# Designing a minibinder against a Treponema PIN domain protein

A protein surface that mixes charged side chains, nonpolar patches and exposed backbone poses a problem of compensation. Covering a nonpolar group releases water favorably, but covering a polar group costs energy unless the binder replaces its lost hydrogen bonds. Our target, a PIN domain-containing protein from Treponema, presents such a surface to a 79-residue minibinder. Every structure and binding outcome here is computed, not measured.

Target sequence: MAIGYNKIFVDTAIFIYYLEKHPLYFDTAKAFFESCIKSGKTVLTSVVTVQEYLVYPYMQSDQALIENFNRFLTACGIHVIDITRPIAEKAAEIRAELHSLKGMDALQLASALISGCDAFFTNDVRLCRYDKLFCLTLDMWKQSP

Starting binder: SLEEEVLRKVNNSLVDFMDENPDATLEDVKKKLDEVIEELLKDPKFTKKQVEKAYKAFKSYLKGMQGEHKVRTGLYNGQ

Co-folded model of the target and the binder:
Amino acid sequence: MAIGYNKIFVDTAIFIYYLEKHPLYFDTAKAFFESCIKSGKTVLTSVVTVQEYLVYPYMQSDQALIENFNRFLTACGIHVIDITRPIAEKAAEIRAELHSLKGMDALQLASALISGCDAFFTNDVRLCRYDKLFCLTLDMWKQSP
Amino acid sequence: SLEEEVLRKVNNSLVDFMDENPDATLEDVKKKLDEVIEELLKDPKFTKKQVEKAYKAFKSYLKGMQGEHKVRTGLYNGQ
């Protein structure tokens, strides 16, 4: 049976785990990205990910890390979408439903929803409370044959 | 799917527990997970295999929470 996820939104933490070789999640994140490439899946993220990832490299003046992030996005064909007014309006609706969500998290969920993503990939179980998207953590994905 | 439904039921129960008990230890959360799984095993809607897959996923998640590495998560989550 086909796996059913052709257009996947990926949250910031997944990129961090892969690019910075997280001691527990690196291997799973690597397998995830490799699976997407081999299967020809469309991988999206948003400019929220760009902002969140780049804070630390800018704080450290680590140009190599900045360039590595940018090269990874290009090499893997990862689509980085802008936050538009429809996305902002959807994010407001999501936060009205789930009051505890941070603004950046709501923008990520709204970006995935407005872009028509089949799945939302994160390691934050709080984001998986949103029930209008199929939400997966790396721990959940690891259990899928 | 029913697998997705089981995962969501466990996910939401644990998040509700942690929100309602901000002082809960990791051991307290592990006990809550065991309780949620025991209840789901009694539900004839779900197979044992479906519930056990969810149990493994969330045990793995809680093991990741035990990690002592200082992650960048705080820096990108609205700082």

In the starting model, binder helix 1 runs along the target from Val125 to Phe134, and helix 3 meets target Asp139, Met140 and Gln143. The binder's C-terminal region reaches a separate patch around target Ile16. Each mutant is compared with the parent sequence, meaning the best design so far. Mutations always refer to the binder.

## 1. Glu4 to Met

Computed for Glu4 to Met: essentially unaltered binding to the target. In helix 1, glutamate rests against target Phe134. Methionine keeps that contact and also reaches target Leu136. A nonpolar chain suits these neighbors, but the extra contact brings no clear gain, and Glu4 stays.

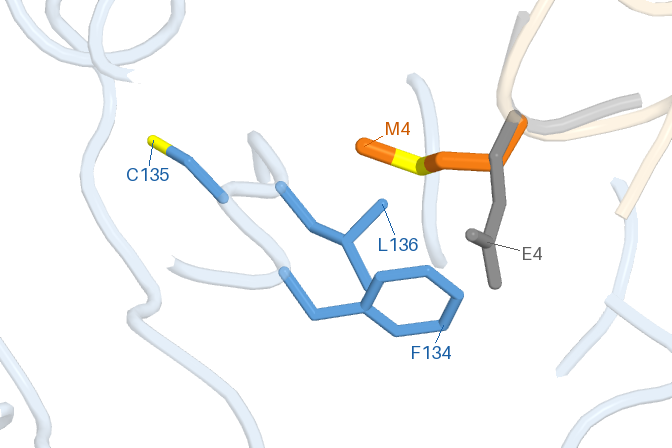
Glu4 to Met near target Phe134 and Leu136, with the old side chain gray, the new one orange and target residues blue. Here and below, any dashes link polar atoms that lie close in one sampled model; the discussion ignores those that don't recur across predictions.

## 2. Lys53 to Arg

Adding Lys53 to Arg to the binder is predicted to make binding tighter. Lysine, in helix 3, only grazes target Gln143 and Pro145, whereas arginine settles against both. Binder Ala57 also gains contact with Gln143. Since the charge is unchanged, the benefit plausibly comes from arginine's longer reach and broad, flat guanidinium group. This mutant becomes the parent sequence.

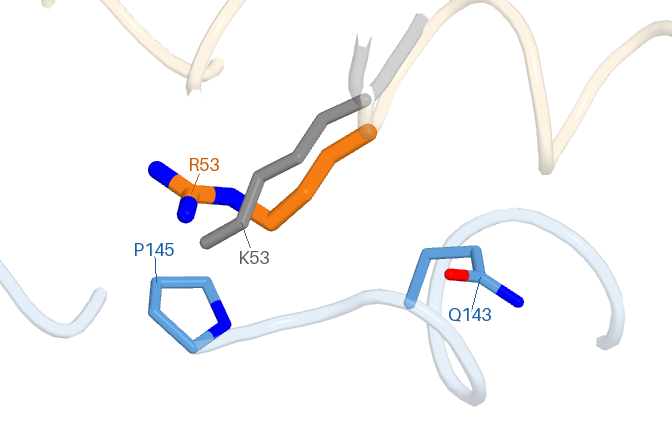
Lys53 to Arg beside target Gln143 and Pro145.

## 3. Val15 to Glu

With Val15 to Glu, the predicted affinity falls sharply. Valine, in helix 1, nestles against target Val125, Arg126 and Arg129. Glutamate might seem a natural partner for these arginines, yet the binder adopts a different pose in which Glu15 merely brushes target Tyr25. Valine probably fits against Val125 and the hydrocarbon stems of the arginines, where a carboxylate would be costly to bury. Val15 is retained.

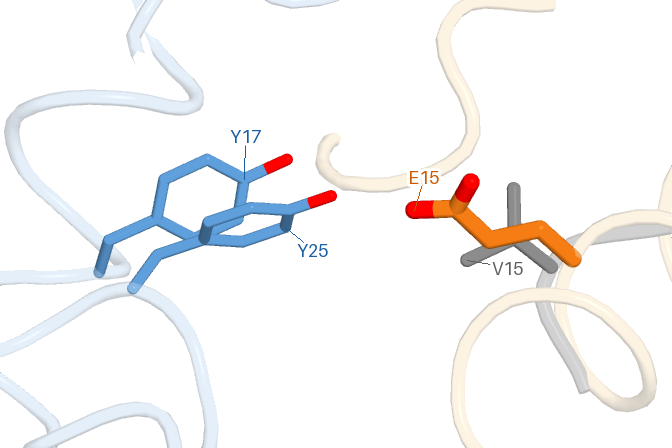
Val15 to Glu near target Tyr17 and Tyr25, with the old binder laid onto the new pose.

## 4. Glu4 to Leu, Arg53 to Ile and Ala57 to Ile

After Glu4 to Leu, Arg53 to Ile and Ala57 to Ile, the binder is expected to bind more loosely. Leu4 keeps target Phe134 and adds Ile3, while Ile57, in helix 3, adds target Asp139 to its contacts with Met140 and Gln143. The shorter Ile53, however, loses target Gln143 and Pro145. That loss is a reasonable suspect, given the gain with arginine, although the mutations are not separated here. None is kept.

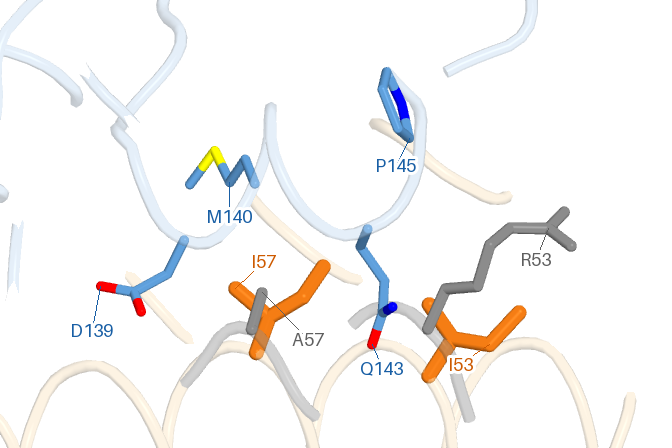
Ala57 to Ile and Arg53 to Ile beside target Asp139, Met140, Gln143 and Pro145.

## 5. Phe58 to Asn

Applied to the parent sequence, Phe58 to Asn strongly disfavors predicted binding. The phenyl ring in helix 3 lies against target Met140, a favorable pairing of aromatic and sulfur-containing groups. With asparagine, no reliable bound arrangement emerges. A small polar amide presumably cannot replace the ring's nonpolar surface, which may also support the binder's own fold. Phe58 stays.

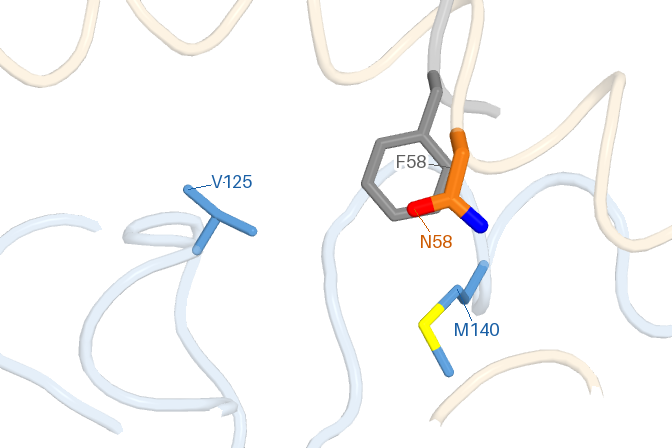
Phe58 to Asn near target Val125 and Met140.

## 6. Glu3 to Ser

Computed for Glu3 to Ser: about the same binding. Near the start of helix 1, glutamate skims target Ile3 and Pro145, and serine makes no lasting contact. Binder Leu2 gains target Gln143 and Ser144. Binder Arg53 and Ala57 stop packing against Gln143, though Arg53 now hydrogen-bonds to its backbone. These exchanges appear to balance, and the parent sequence stands.

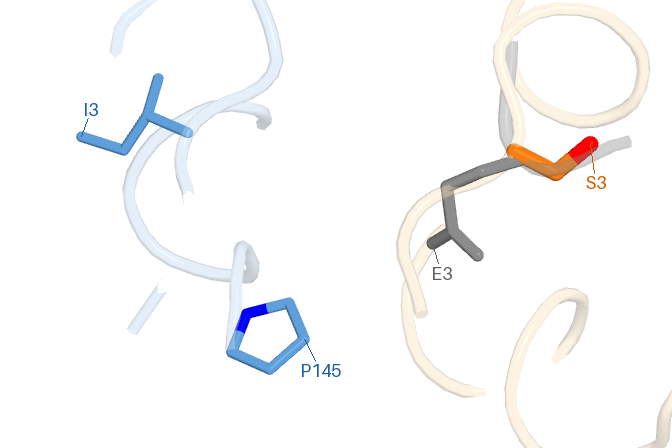
Glu3 to Ser near target Ile3 and Pro145.

## 7. Glu4 to Gln

Adding Glu4 to Gln should make little difference to predicted binding. Glutamine removes the charge while preserving the shape, and it meets target Phe134 as glutamate does. Together with the methionine mutant, this suggests that the contact needs no negative charge. The mutation is not carried forward.

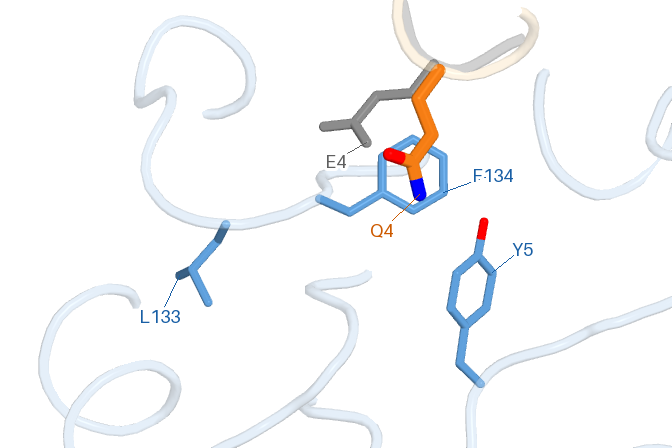
Glu4 to Gln near target Tyr5, Leu133 and Phe134.

## 8. Leu75 to Phe

With Leu75 to Phe, the predicted affinity stays about where it is. Leucine, in helix 4, makes only glancing contact with target Ile16, and the larger ring covers that residue more fully. The pairing is chemically sensible, and the contacts do not explain why it earns nothing. Leu75 remains.

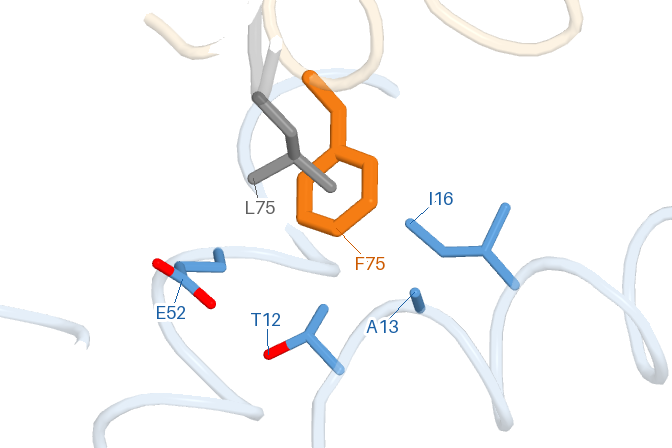
Leu75 to Phe near target Thr12, Ala13, Ile16 and Glu52.

## 9. Asp16 to Ala, Tyr61 to Phe and Leu75 to Gln

After Asp16 to Ala, Tyr61 to Phe and Leu75 to Gln, the binder is predicted to bind far more loosely. The pose changes, and Ala16 in helix 1 cannot form aspartate's salt bridge with target Arg129. Residue 61, in helix 3, leaves target Val125 and Asp139 for Ile16, Glu20, His22 and Pro23. Gln75 ends up grazing target Asn123. Losing the salt bridge or the tyrosine hydroxyl could unsettle the original pose, but no single cause is isolated. All three mutations are dropped.

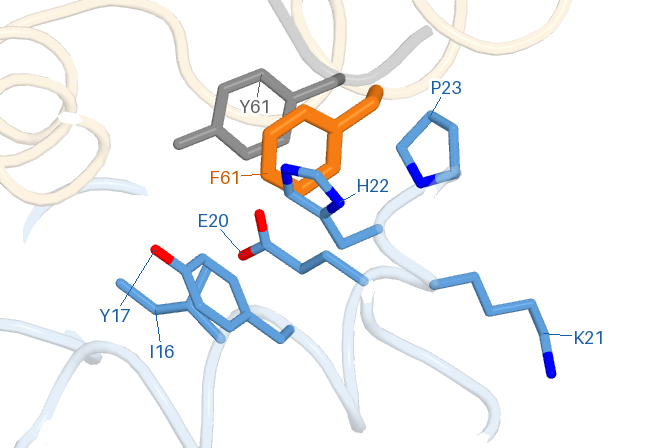
Tyr61 to Phe near target Ile16, Glu20, His22 and Pro23, with the old binder laid onto the new pose.

## 10. Glu4 to Arg, Arg8 to Lys and Met65 to Gln

Applied to the parent sequence, Glu4 to Arg, Arg8 to Lys and Met65 to Gln together favor predicted binding. Arg4 maintains the contact with target Phe134. In helix 1, Lys8 preserves hydrogen bonds to the backbone of target Cys128 and Tyr130, gives up the one to Leu133, and gains a salt bridge with Asp131. Gln65, in helix 3, lightly meets target Asn123, where methionine had no steady partner.

Unchanged binder residues also gain contacts. Asn11 reaches target Cys128, Asn12 reaches Arg129, and Tyr61 hydrogen-bonds to the backbone of Asn123. The new salt bridge and closer fit could explain the improvement, but the credit belongs to the set, which becomes the parent sequence.

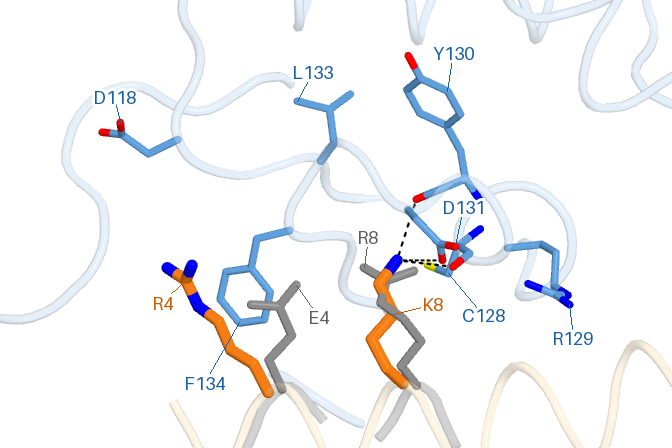
Arg8 to Lys and Glu4 to Arg beside target Cys128, Tyr130, Asp131 and Phe134.

## 11. Ser13 to Ala, Lys49 to Glu and Thr73 to Val

Computed for Ser13 to Ala, Lys49 to Glu and Thr73 to Val: no appreciable change in binding. Positions 13 and 49, in helices 1 and 3, stay clear of the target. In the loop before helix 4, Val73 makes new contacts with target Thr12 and Ile16. Binder Tyr76 gains target Tyr56, while Leu75 loses Met59. Rearranging this patch seems to matter little, and the parent sequence is unchanged.

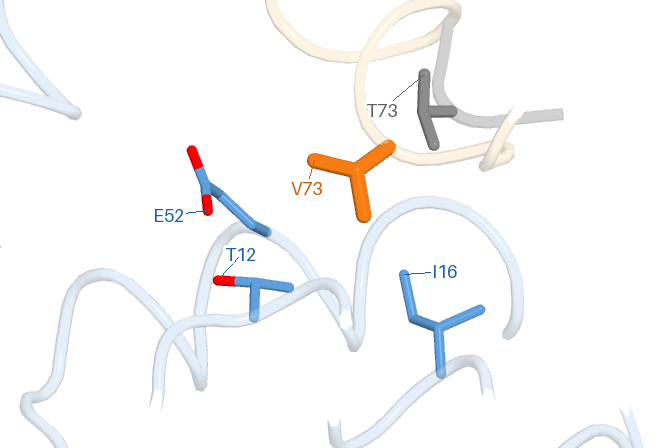
Thr73 to Val near target Thr12, Ile16 and Glu52.

## 12. Leu7 to Trp, Asn12 to Glu and His69 to Asn

Adding Leu7 to Trp, Asn12 to Glu and His69 to Asn is expected to make binding much weaker. In the parent sequence, Leu7 and Asn12 of helix 1 contact target Met140 and Arg129, respectively. The loop residue His69 touches target Leu24 and forms a backbone hydrogen bond with His22. The mutant has no dependable pose. Tryptophan may be too bulky beside Met140, but the other mutations could contribute, and all are discarded.

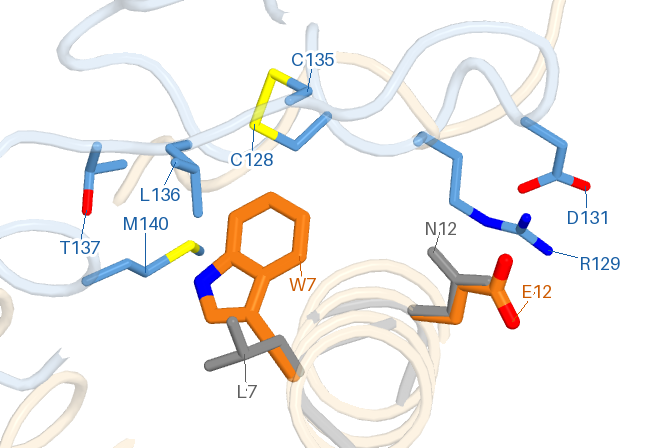
Leu7 to Trp and Asn12 to Glu near target Arg129 and Met140, with the mutant laid onto the earlier design's pose.

## 13. Tyr55 to His

With Tyr55 to His, the computed affinity holds roughly steady. Although this position belongs to helix 3, neither ring engages the target, which probably explains the tolerance. Binder Leu75 again slips away from target Met59 without evident cost. Tyr55 is kept.

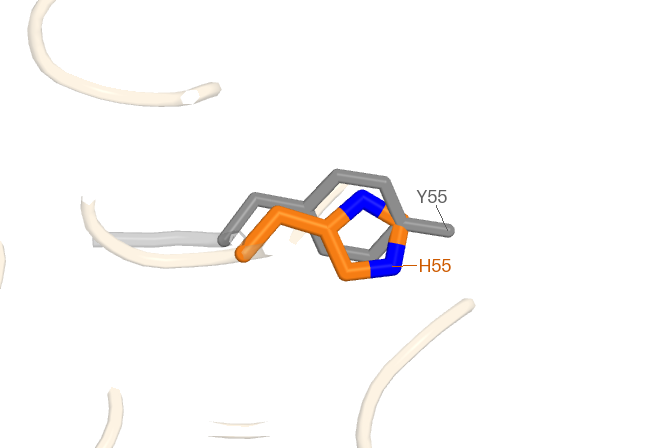
Tyr55 to His, with no target residue close enough to be drawn.

## 14. Leu41 to Arg

After Leu41 to Arg, the binder is predicted to bind much as before. Neither side chain at this helix 2 position makes steady contact with the target, so the added charge has no partner there. Binder Leu75 loses target Met59 and Tyr76 loses Ile16, hinting that these contacts contribute little. The mutation is not adopted.

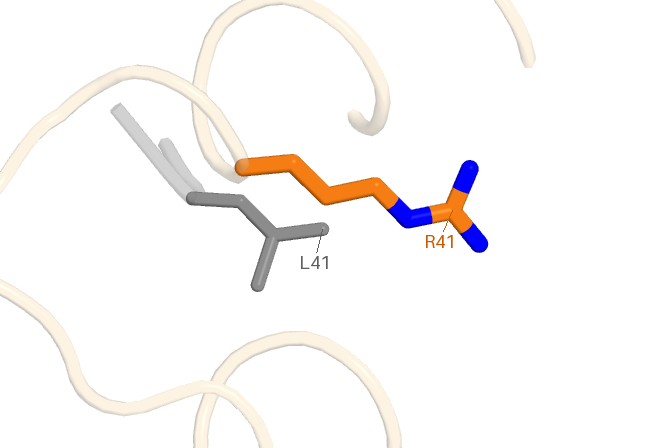
Leu41 to Arg, with no target residue close enough to be drawn.

## 15. Ser60 to Ala, Leu75 to Ser and Tyr76 to Thr

Applied to the parent sequence, Ser60 to Ala, Leu75 to Ser and Tyr76 to Thr are about neutral for predicted binding. Ala60, in helix 3, still touches target Asp139 but lacks serine's hydrogen bond. In helix 4, residue 75 releases target Tyr56 and Met59, and residue 76 releases Thr12, Ala13, Ile16 and Glu52. Binder Asn11 gains a hydrogen bond to the backbone of target Cys128, which may compensate in part. Even so, the helix 4 contacts appear dispensable. With no gain, the parent sequence stands.

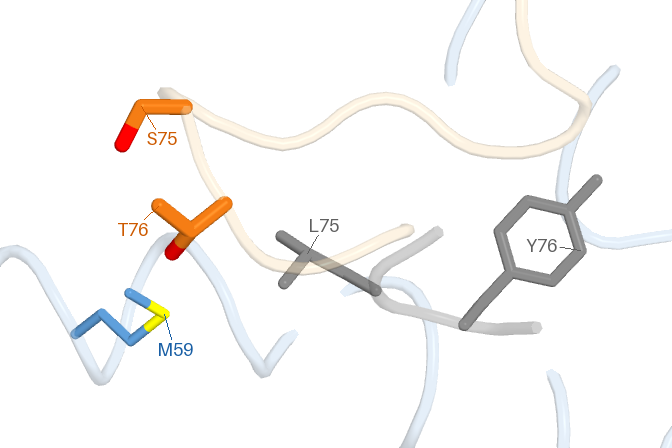
Tyr76 to Thr and Leu75 to Ser near target Met59, with the old binder laid onto the new pose.

## 16. Asn11 to Phe, Ser60 to Lys and Gln79 to Phe

Computed for Asn11 to Phe, Ser60 to Lys and Gln79 to Phe: much weaker binding. The mutant cannot be placed on the target with confidence. In the parent sequence, Asn11 fits against target Val125 and Cys128 and hydrogen-bonds to the Val125 backbone. Ser60 bonds to target Asp139, and the terminal Gln79 just reaches Glu52.

A phenyl ring cannot reproduce the Asn11 hydrogen bond and may crowd its neighbors. Lysine could likewise be too long at position 60, where both serine and alanine fit. Either explanation remains an inference, and the mutations are dropped.

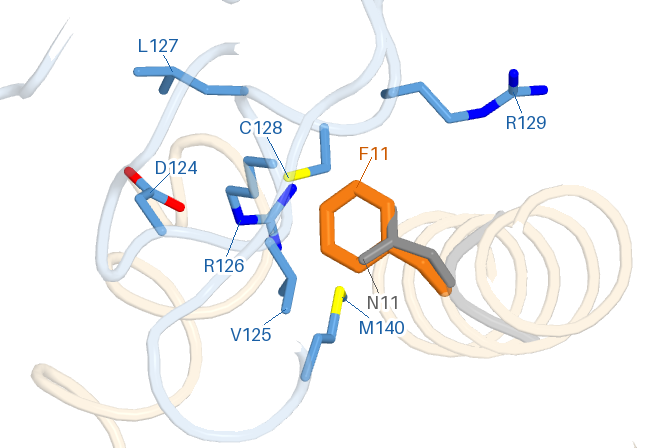
Asn11 to Phe near target Val125 and Cys128, with the mutant laid onto the earlier design's pose.

## 17. Ala57 to Arg, Tyr61 to Val and Tyr76 to Lys

Adding Ala57 to Arg, Tyr61 to Val and Tyr76 to Lys is predicted to weaken binding greatly. No trustworthy complex emerges. In the parent sequence, Ala57 sits against target Met140 and Gln143, where arginine may lack room. Tyr61 spans target Asn123, Val125, Thr137 and Asp139, and valine offers neither its reach nor its hydroxyl. Since the Tyr76 contacts can be lost in another mutant without clear penalty, suspicion falls mainly on helix 3. None of these mutations is retained.

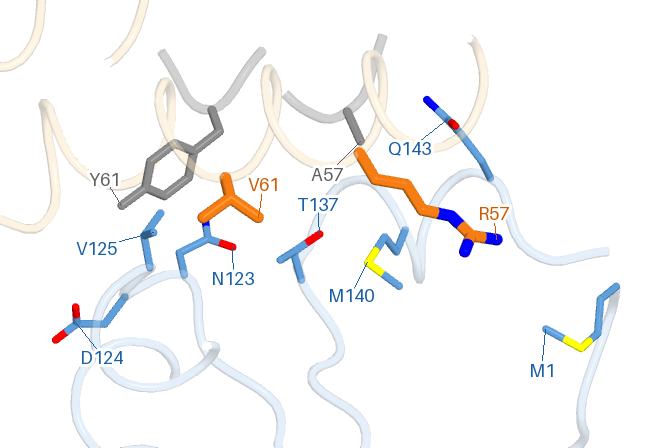
Tyr61 to Val and Ala57 to Arg near target Asn123, Val125, Thr137, Met140 and Gln143.

## 18. Lys30 to Met

With Lys30 to Met, the predicted affinity is about the same. This helix 2 position has no steady target partner with either residue. The pose shifts, separating binder His69 from target Leu24, Leu75 from Met59, and Tyr76 from Ile16. The contacts do not explain the shift, but its small effect suggests again that the C-terminal region is secondary. Lys30 stays.

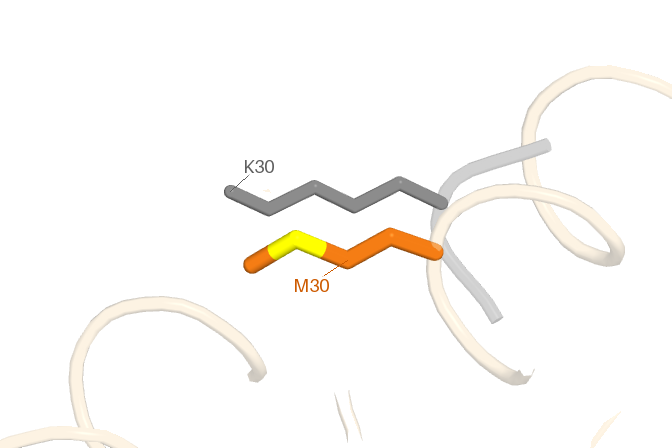
Lys30 to Met, with no target residue close enough to be drawn.

## The final design

The best design is mutant 10, which carries Glu4 to Arg, Arg8 to Lys, Lys53 to Arg and Met65 to Gln. It is predicted to bind far better than the starting binder, through a confidently modelled interface.

Final binder: SLEREVLKKVNNSLVDFMDENPDATLEDVKKKLDEVIEELLKDPKFTKKQVERAYKAFKSYLKGQQGEHKVRTGLYNGQ

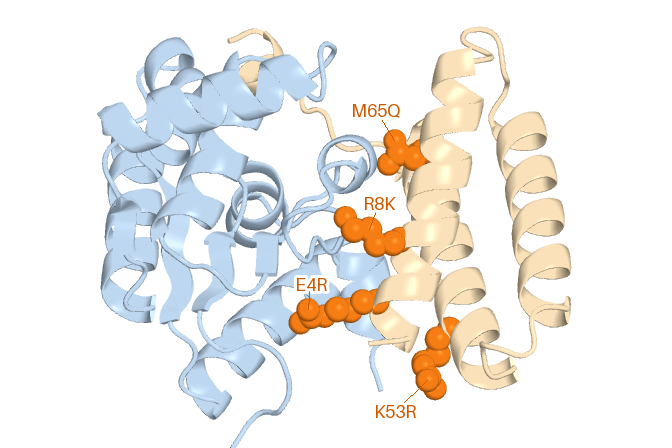
The final complex, with the target pale blue, the binder pale orange and the side chains that differ from the start as orange spheres.

## What the target asks of a binder

The predictions favor an interface carried by binder helices 1 and 3. The clearest evidence comes from single mutations, which support compact, nonpolar Val15 against target Val125 and the neighboring arginines, aromatic Phe58 against Met140, and long Arg53 against Gln143 and Pro145.

Combined mutations and modelled contacts suggest the rest. Binder Lys8 supplies a positive charge for target Asp131 and bonds to nearby backbone, while Asp16 and Asp19 supply negative charges for target Arg129 and Arg126. Binder Asn11 and Tyr61 offer hydrogen bonds to the backbone at target Val125 and Asn123. Leucine suits binder position 7, and small side chains suit positions 57 and 60. Position 4 accepts several long side chains beside target Phe134.

The predictions disfavor a carboxylate at binder position 15 and a small polar residue at 58. More tentatively, they warn against extra bulk at 7, 11, 57 and 60, and against replacing Asp16 or Tyr61. Added contacts around helix 4 bring no clear computed benefit, nor do the tested changes away from the interface.